User: I have a nanobody against a polymer-forming cytoskeletal family protein from Bacteriovoracales. How does it sit?

Target: MAEYIEIKQQEFSFFGKGSSITGKFNLRGTTRLSSSVEGELTMTDSSDLTIETEGQFLGTINCHNVEIHGRFSGKINATGKVTIFPSAFVKGELIARSINIGPGASVNINGHTLEK

Starting design: EVQLQASGGGLVQPGGSLRLSCAASGISNRFTIYSWYRQAPGKQREVVATIYSERNTDYQDSVEGRFTISRDMAKNTVYLQMNSLKPEDTAVYFCNAEDFLRGGEDYWGQGTQVTVSS

Predicted complex (target, then binder):
């Protein structure tokens, strides 16, 4: 009898390179964006959202936590933490419980932190 | 190739209204960020309003509640409705388009003069 490996199902979304997508998105599970997206994106749970280095988002994001390595312009409404990495270009309005900006990030934002 | 034609400026009394228009050609309706800037004599050009999407706008504090940026996707035209105008709103107004997908490459229209004087 050969050994078997248990495979667990995970909820996630991956938007891959080379695509340009517009619309209104309601997503669950860990989500990673490496495509160009314009519109409104809502994380319907508390899963992490990542805008990868090649990812570009124009519009509105509603989420819990988000990591930004790529380009964002518009408005982010986060109930948790927004983390802006050194590779990122971010412009617009950010509302979050905390905002962390890495050295070297290109940032032009009006930031607001939520009261605990 | 990209052309922005701003119009609608003029002379108005304090408390009056004007609507600026910026017709865009040679640029996509998608992934384009539009802004209105203004420049008063002897001052640096400053952003007044930005529209990231039809429902996602941002305003300079001094104009919020009085100015409204909007766009007509079919005409590829951006508007700035200016109400309750004050003498300090006197400036040359410029529209700007940013091509979000081309690394944020900017395009500028010619200015239109707005003068608020009694």
């Amino acid at each position: 009898m050969a050994e078997y490996i248990e495979i667990k199902q995970q909820e996630f979304s991956f938007f891959g390179k080379g695509s340009s997508i517009t619309g209104k998105f309601n997503l669950r599970g860990t989500t990673r964006l490496s495509s160009s997206v314009e519109g409104e994106l809502t994380m319907t749970d508390s899963s992490d959202l990542t805008i990868e280095t090649e990812g570009q988002f124009l519009g509105t994001i509603n989420c819990h936590n988000v990591e930004i390595h790529g380009r964002f312009s518009g408005k982010i409404n986060a109930t948790g933490k927004v983390t802006i990495f050194p590779s990122a270009f971010v412009k617009g309005e950010l509302i979050a419980r905390s905002i962390n900006i890495g050295p070297g990030a290109s940032v032009n934002i009006n930031g607001h932190t939520l009261e605990k | 190739e990209v052309q922005l034609q701003a119009s609608g400026g003029g002379l108005v009394q304090p408390g009056g209204s004007l609507r600026l228009s910026c017709a865009a050609s040679g640029i996509s309706n998608r992934f384009t960020i539009y802004s209105w800037y203004r420049q008063a004599p002897g001052k640096q050009r400053e952003v007044v309003a930005t529209i990231y999407s039809e429902r996602n706008t941002d305003y300079q504090d001094s104009v919020e509640g009085r100015f409204t940026i909007s766009r007509d996707m079919a005409k590829n035209t951006v508007y700035l409705q200016m109400n309750s105008l004050k003498p300090e709103d006197t400036a040359v107004y410029f529209c700007n388009a940013e091509d979000f997908l081309r690394g944020g490459e900017d395009y500028w229209g010619q200015g239109t003069q707005v003068t608020v004087s009694s």

Reply: Its three binding loops meet a face made mostly of strands. Numbering each chain sequentially, CDR1 contributes Arg30, Phe31 and Ile33, CDR2 contributes Tyr52 and Asn56, and CDR3 contributes Glu98 and Phe100. Glu98 forms a salt bridge with target Lys91. All structures and binding effects here are computed and untested by experiment.

User: That is the template, then, and each trial edits the best binder so far. Phe31 lies against target Ser20, Thr22, Ser36, Val37 and Glu38, with a backbone hydrogen bond to Glu38. What's the likely effect of F31V?

Reply: Likely a large loss in binding, with no reliable placement on the target. Valine probably cannot cover the patch the ring spans.

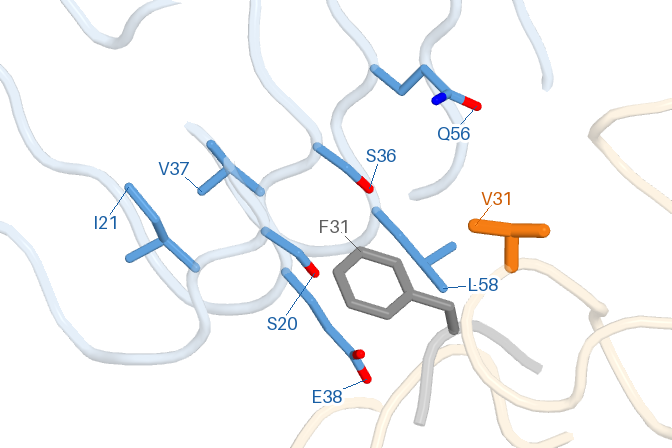
F31V near target Ser20, Val37 and Glu38, with the old side chain gray, the new one orange and target residues blue. Here and below, any dashes link polar atoms that lie close in one sampled model; the text goes by what most predictions agree on, which may be fewer bonds.

User: Phe100 rests on target Gln56, Phe57, Leu58, Arg71, Phe72 and Ser73, while Leu101 grazes target Ser20, Ser36 and Gln56. What does F100E+L101S do to the strength of the complex?

Reply: It is predicted to weaken it greatly, and the pose is uncertain. A charge on a partly greasy patch may be costly, though either edit could contribute.

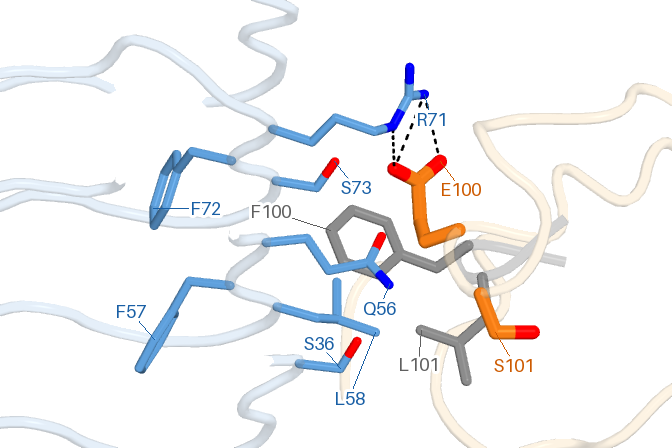
F100E+L101S near target Gln56, Leu58 and Arg71.

User: Arg30 touches target Thr22, and Tyr52 covers target Leu58, Ser73, Gly74 and Lys91. Give me a call on R30M+Y52R: keep, cut, or indifferent?

Reply: Cut; predicted binding worsens sharply, and no dependable pose emerges. Arginine at 52 may be unwelcome near target Lys91, but the edits aren't separated.

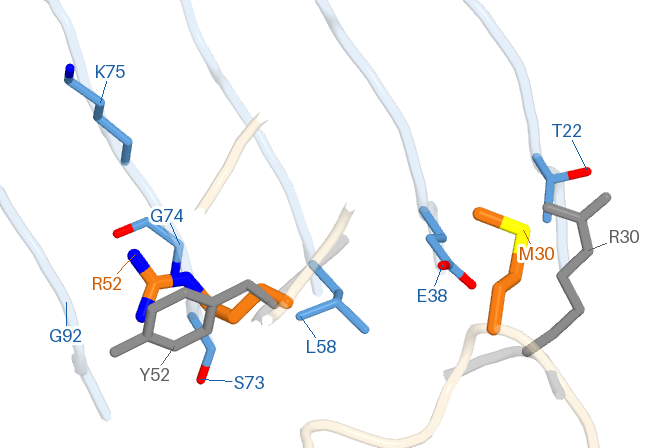
R30M+Y52R laid onto the template's pose, near target Thr22, Leu58 and Ser73.

User: Back to Phe100, on the patch around target Leu58 and Arg71. What's the likely effect of F100Y?

Reply: Likely a large loss, with no trustworthy pose. Only a hydroxyl is added, so the site may poorly tolerate a polar tip.

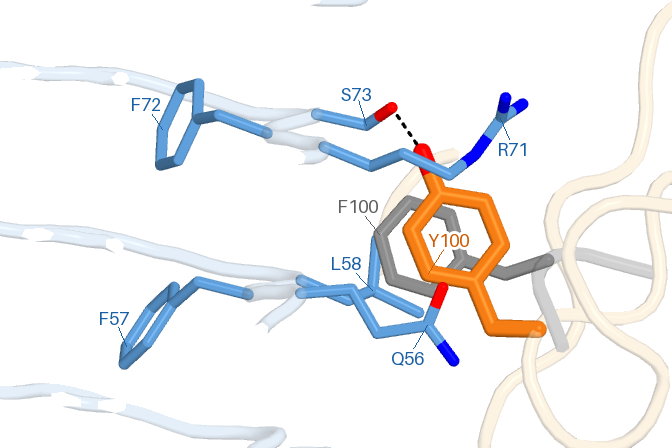
F100Y near target Leu58, Arg71 and Ser73.

User: Asn56 hydrogen-bonds to target Thr60 and the Gly59 backbone and touches Gly74. Leu101 sits at the fringe. What does N56H+L101T do to the complex?

Reply: It weakens it greatly in the prediction. With the binder's placement unresolved, contacts can't say which edit is responsible.

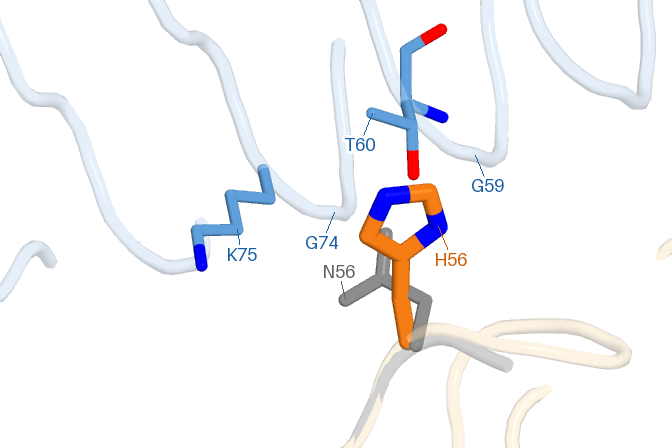
N56H laid onto the template's pose, near target Gly59, Thr60 and Gly74.

User: Ser53 has no consistent contact with the target. Keep, cut, or indifferent on S53T?

Reply: Keep; predicted binding improves, and this becomes the template. Thr53 brushes target Glu38, Leu58 and Gly59, and binder Arg30 gains a salt bridge with Glu38. The added methyl may fill a small gap.

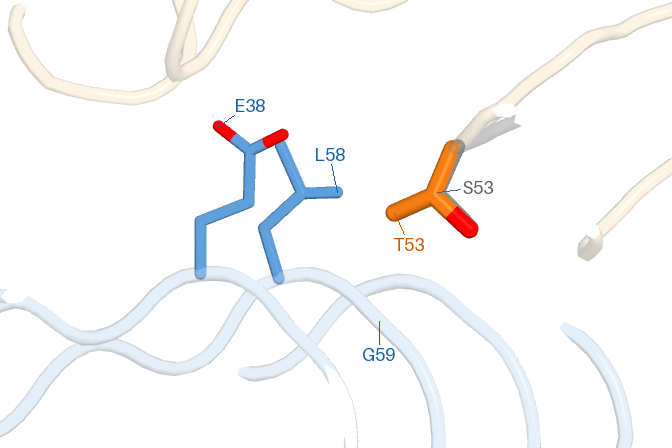
S53T near target Glu38, Leu58 and Gly59.

User: Phe31 still spans target Ser20, Ser36, Val37 and Glu38. What's the likely effect of F31M?

Reply: Likely a large loss. Met31 retains Val37 and Glu38, backbone bond included, and reaches target Leu58, but leaves both serines. Binder Asn56 also comes off target Gly74. A flexible chain seems a poor substitute for a flat ring here.

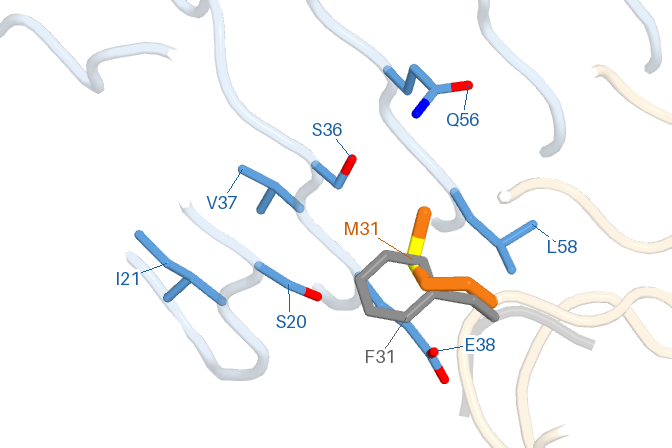
F31M near target Ser20, Ser36, Glu38 and Leu58.

User: Phe100 holds its original patch. What does F100Y do on this template?

Reply: It is expected to weaken the complex. Tyr100 hydrogen-bonds to target Ser73 and, through the backbone, Gln56, while binder Tyr52 picks up target Lys91. However, packing against target Phe57 and Phe72 goes. The new bonds probably don't repay that and the cost of stripping water from the hydroxyl.

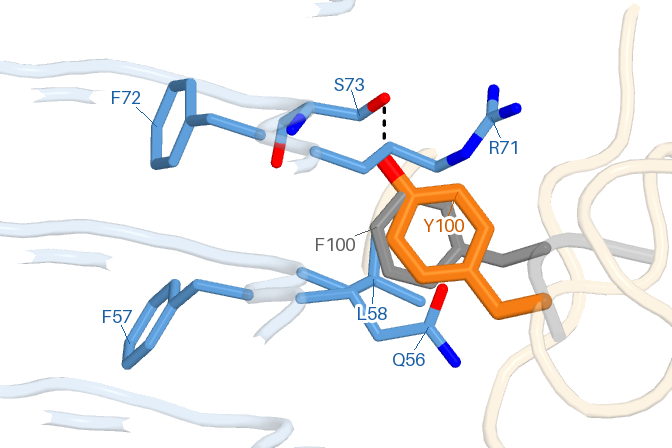
F100Y near target Gln56, Phe57, Phe72 and Ser73.

User: Phe31 lies by target Val37, and Tyr52 on target Leu58, Ser73 and Gly74. Your call on F31L+Y52H?

Reply: Cut; predicted binding falls steeply, without a credible pose. That fits a need for the ring at 31, although His52 may contribute.

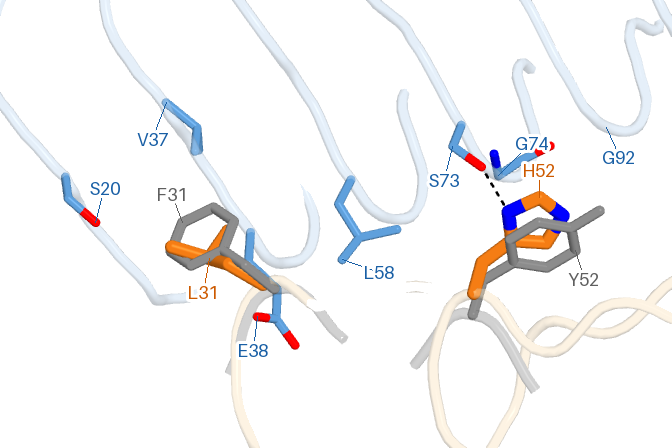
F31L+Y52H near target Val37, Glu38, Leu58 and Ser73.

User: Thr32 just reaches target Leu58, and the binder's Asp58 skims target Asn110. What's the likely effect of T32V+D58S?

Reply: Likely a gain in binding, so both join the template. Val32 makes the same faint contact, and Ser58 makes no lasting one. The contacts don't explain the gain or assign it to either edit.

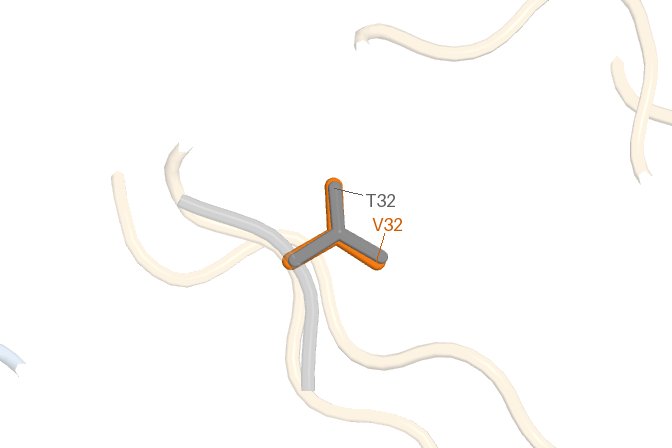
T32V, with no target residue close enough to be drawn.

User: Tyr52 and Phe100 both touch target Leu58 and Ser73. What does Y52F+F100V do to the complex?

Reply: The prediction is that it weakens it. Phe52 keeps the tyrosine's contacts and adds target Lys91, but Val100 holds only target Gln56. Valine's short reach is the likelier cause.

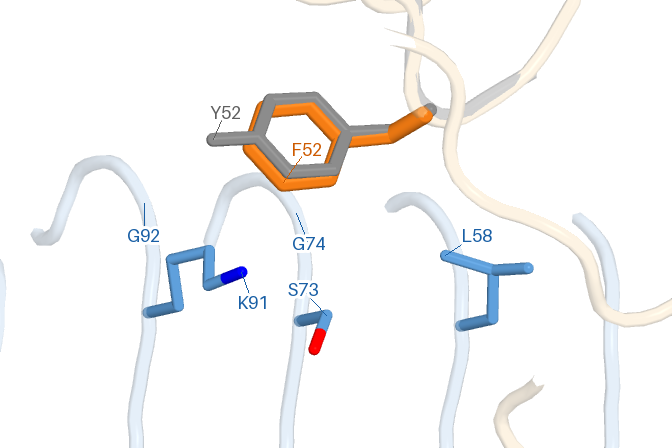
Y52F near target Leu58, Ser73 and Lys91.

User: Thr53 lightly touches target Glu38, Leu58 and Gly59, and Arg55 brushes target Glu40. Keep, cut, or indifferent on T53K+R55K?

Reply: Cut; modeled binding is far worse and the pose unreliable. Despite the nearby glutamates, lysine may be too long for 53, though R55K isn't tried alone.

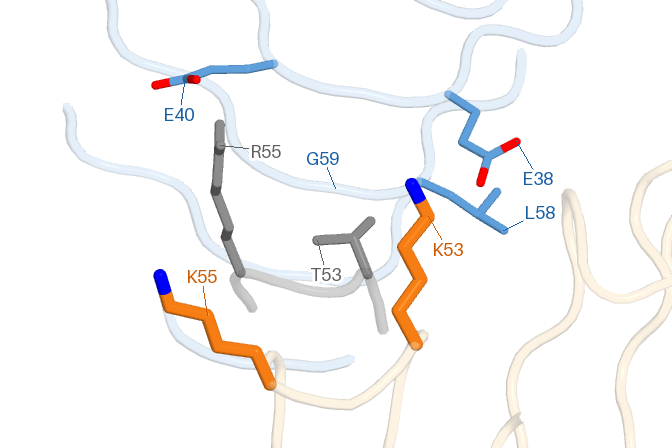
T53K+R55K near target Glu38, Glu40 and Leu58.

User: Phe100 stretches from target Gln56 to Ser73, and Gly103 just meets target Arg71. What's the likely effect of F100L+G103F?

Reply: Likely a loss. Leu100 touches target Leu58 and makes a backbone bond to Gln56, but gives up packing on Arg71 through Ser73. Phe103 still only grazes Arg71. The lost coverage seems to go uncompensated.

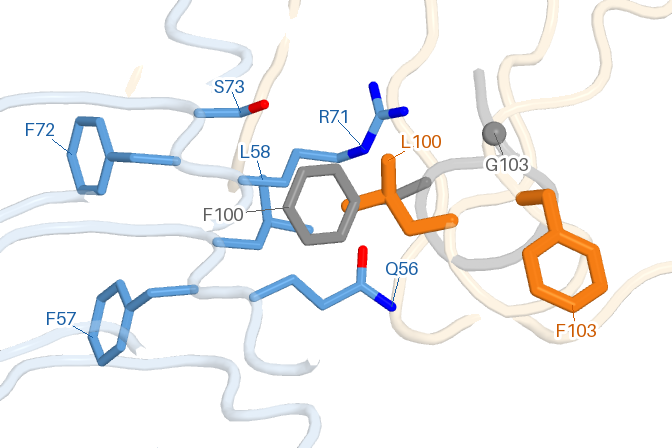
F100L+G103F near target Gln56, Leu58 and Arg71.

User: Arg30 leans on target Thr22, and Tyr52 on target Leu58, Ser73 and Gly74. What does R30Q+Y52H do to the complex?

Reply: It is predicted to weaken it severely. Both residues retain those contacts, and His52 adds a hydrogen bond to Ser73, so the contacts leave the loss unexplained.

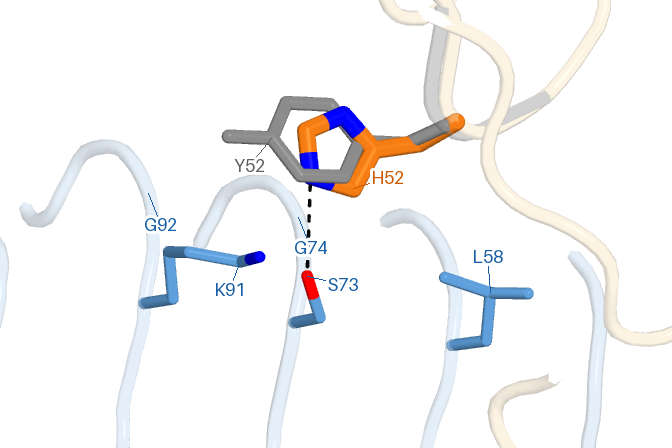
Y52H near target Leu58, Ser73 and Gly74.

User: Ile33 presses on target Leu58, and Leu101 skims target Ser20, Ser36 and Gln56. Your call on I33L+L101R?

Reply: Cut; expected binding worsens. Leu33 stays on Leu58, while Arg101 hydrogen-bonds to Ser20 and packs against Ser36. Altered branching at 33 or confining a long charged chain might outweigh those additions.

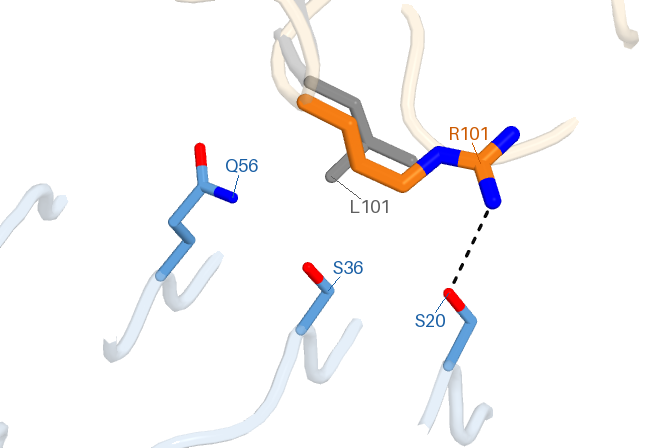
L101R near target Ser20, Ser36 and Gln56.

User: Arg30 rests on target Thr22. What's the likely effect of R30G alone?

Reply: Likely a loss. Gly30 only brushes target Glu38, and binder Phe31 loses Thr22 too. Arginine may both supply contact and steady the neighboring ring.

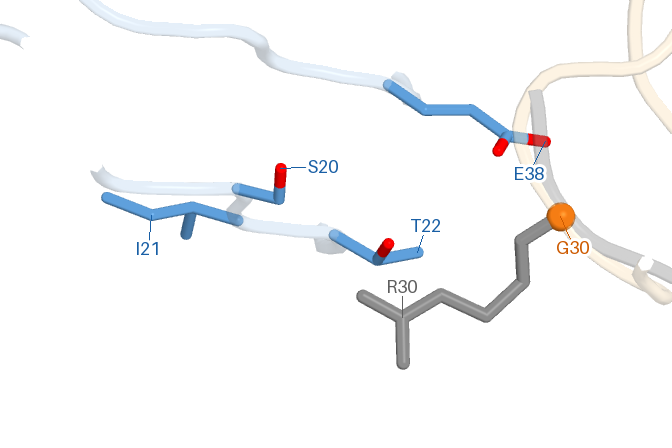
R30G near target Thr22 and Glu38.

User: Ile33 and Tyr52 both meet target Leu58. What does I33V+Y52P do to the complex?

Reply: It weakens it drastically in the model, leaving no convincing pose. Both edits shrink side chains around Leu58, and proline may distort CDR2.

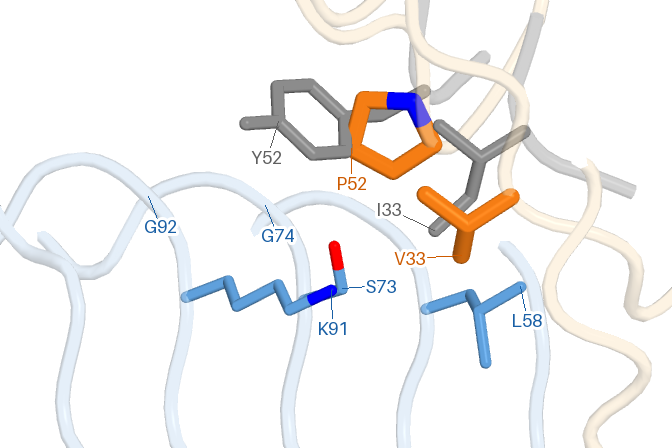
I33V+Y52P near target Leu58, Ser73 and Gly74.

User: Thr53 sits by target Glu38, and Phe100 covers the Leu58 and Arg71 patch. Keep, cut, or indifferent on T53E+F100G?

Reply: Cut; predicted binding is much worse. Gly100 scarcely reaches target Gln56, and Glu53 grazes target Glu38, Gly39, Gly59 and Thr60. Binder Arg55 gains a salt bridge with target Glu40, while Asn56 leaves target Gly74. The emptied patch and adjacent negative charges could both hurt.

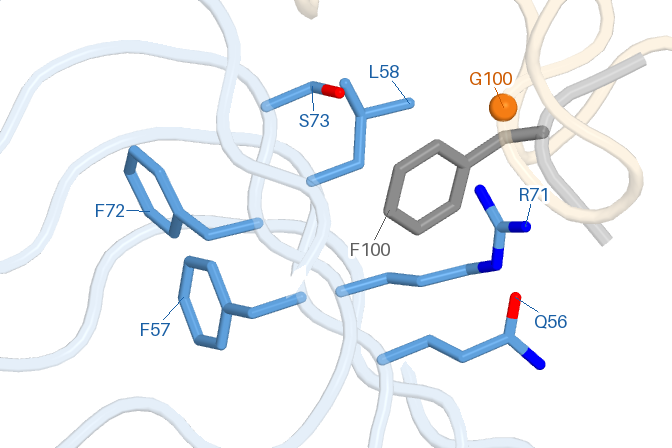
F100G near target Phe57, Leu58 and Arg71.

User: Asn56 bonds to target Gly59 and Thr60 and touches Gly74, and Phe100 covers its usual patch. What's the likely effect of N56L+F100M?

Reply: Likely a gain, and both enter the template. Binder Leu56 trades the hydrogen bonds for packing on target Gly59, Gly74 and Lys75. Met100 lies on target Gln56, Leu58 and Arg71, with a backbone bond to Gln56. Salt bridges link binder Arg55 to target Glu40 and binder Glu98 to target Arg71. Leucine may suit the flat glycine surface, and methionine keeps a nonpolar reach to Arg71, but neither can be credited alone.

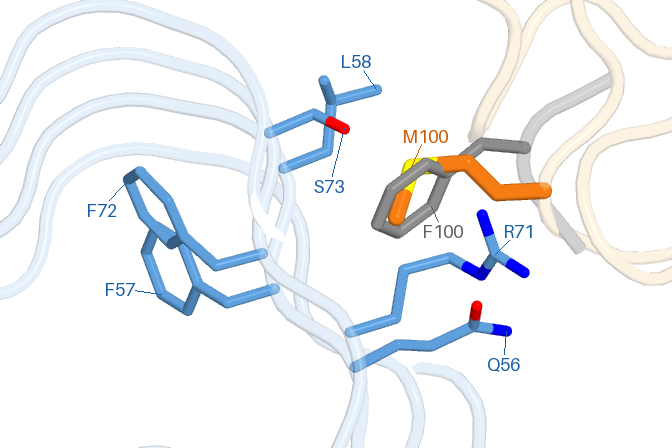
F100M near target Gln56, Leu58 and Arg71.

User: Which design is best overall?

Reply: This one, carrying T32V+S53T+N56L+D58S+F100M. It is predicted to bind far better than the start, with a confidently modeled interface.

Final design: EVQLQASGGGLVQPGGSLRLSCAASGISNRFVIYSWYRQAPGKQREVVATIYTERLTSYQDSVEGRFTISRDMAKNTVYLQMNSLKPEDTAVYFCNAEDMLRGGEDYWGQGTQVTVSS

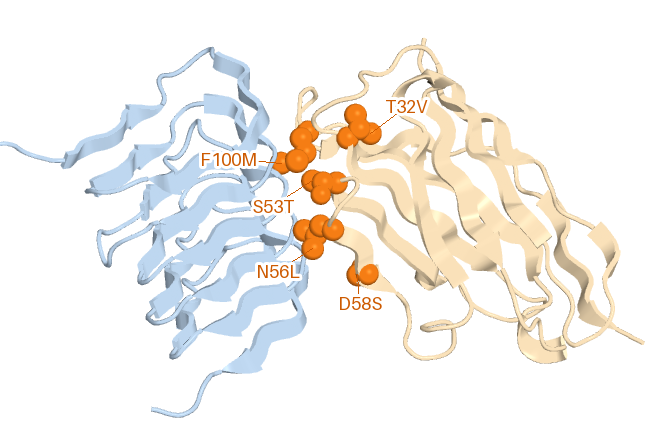
The final complex, with the target pale blue, the binder pale orange and side chains changed from the start as orange spheres.

User: What does this target want from a binder?

Reply: The predictions favor phenylalanine at binder position 31, over target Ser20, Ser36, Val37 and Glu38, supported by Arg30 on target Thr22. They favor surrounding target Leu58 with Ile33, Tyr52, a compact Thr53 and a long nonpolar residue at 100, either phenylalanine or methionine, the latter tried only alongside Leu56. Around this core, binder Leu56 covers target Gly59 and Gly74, Arg55 pairs with target Glu40, and Glu98 with target Arg71 and Lys91.

They disfavor aliphatic replacements at 31, glycine at 30 and tyrosine at 100. With less certainty, since these come in paired edits, they also disfavor shorter or charged residues at 100, charges at 53, and histidine, arginine or proline at 52. An extra hydrogen bond is not enough to expect a gain.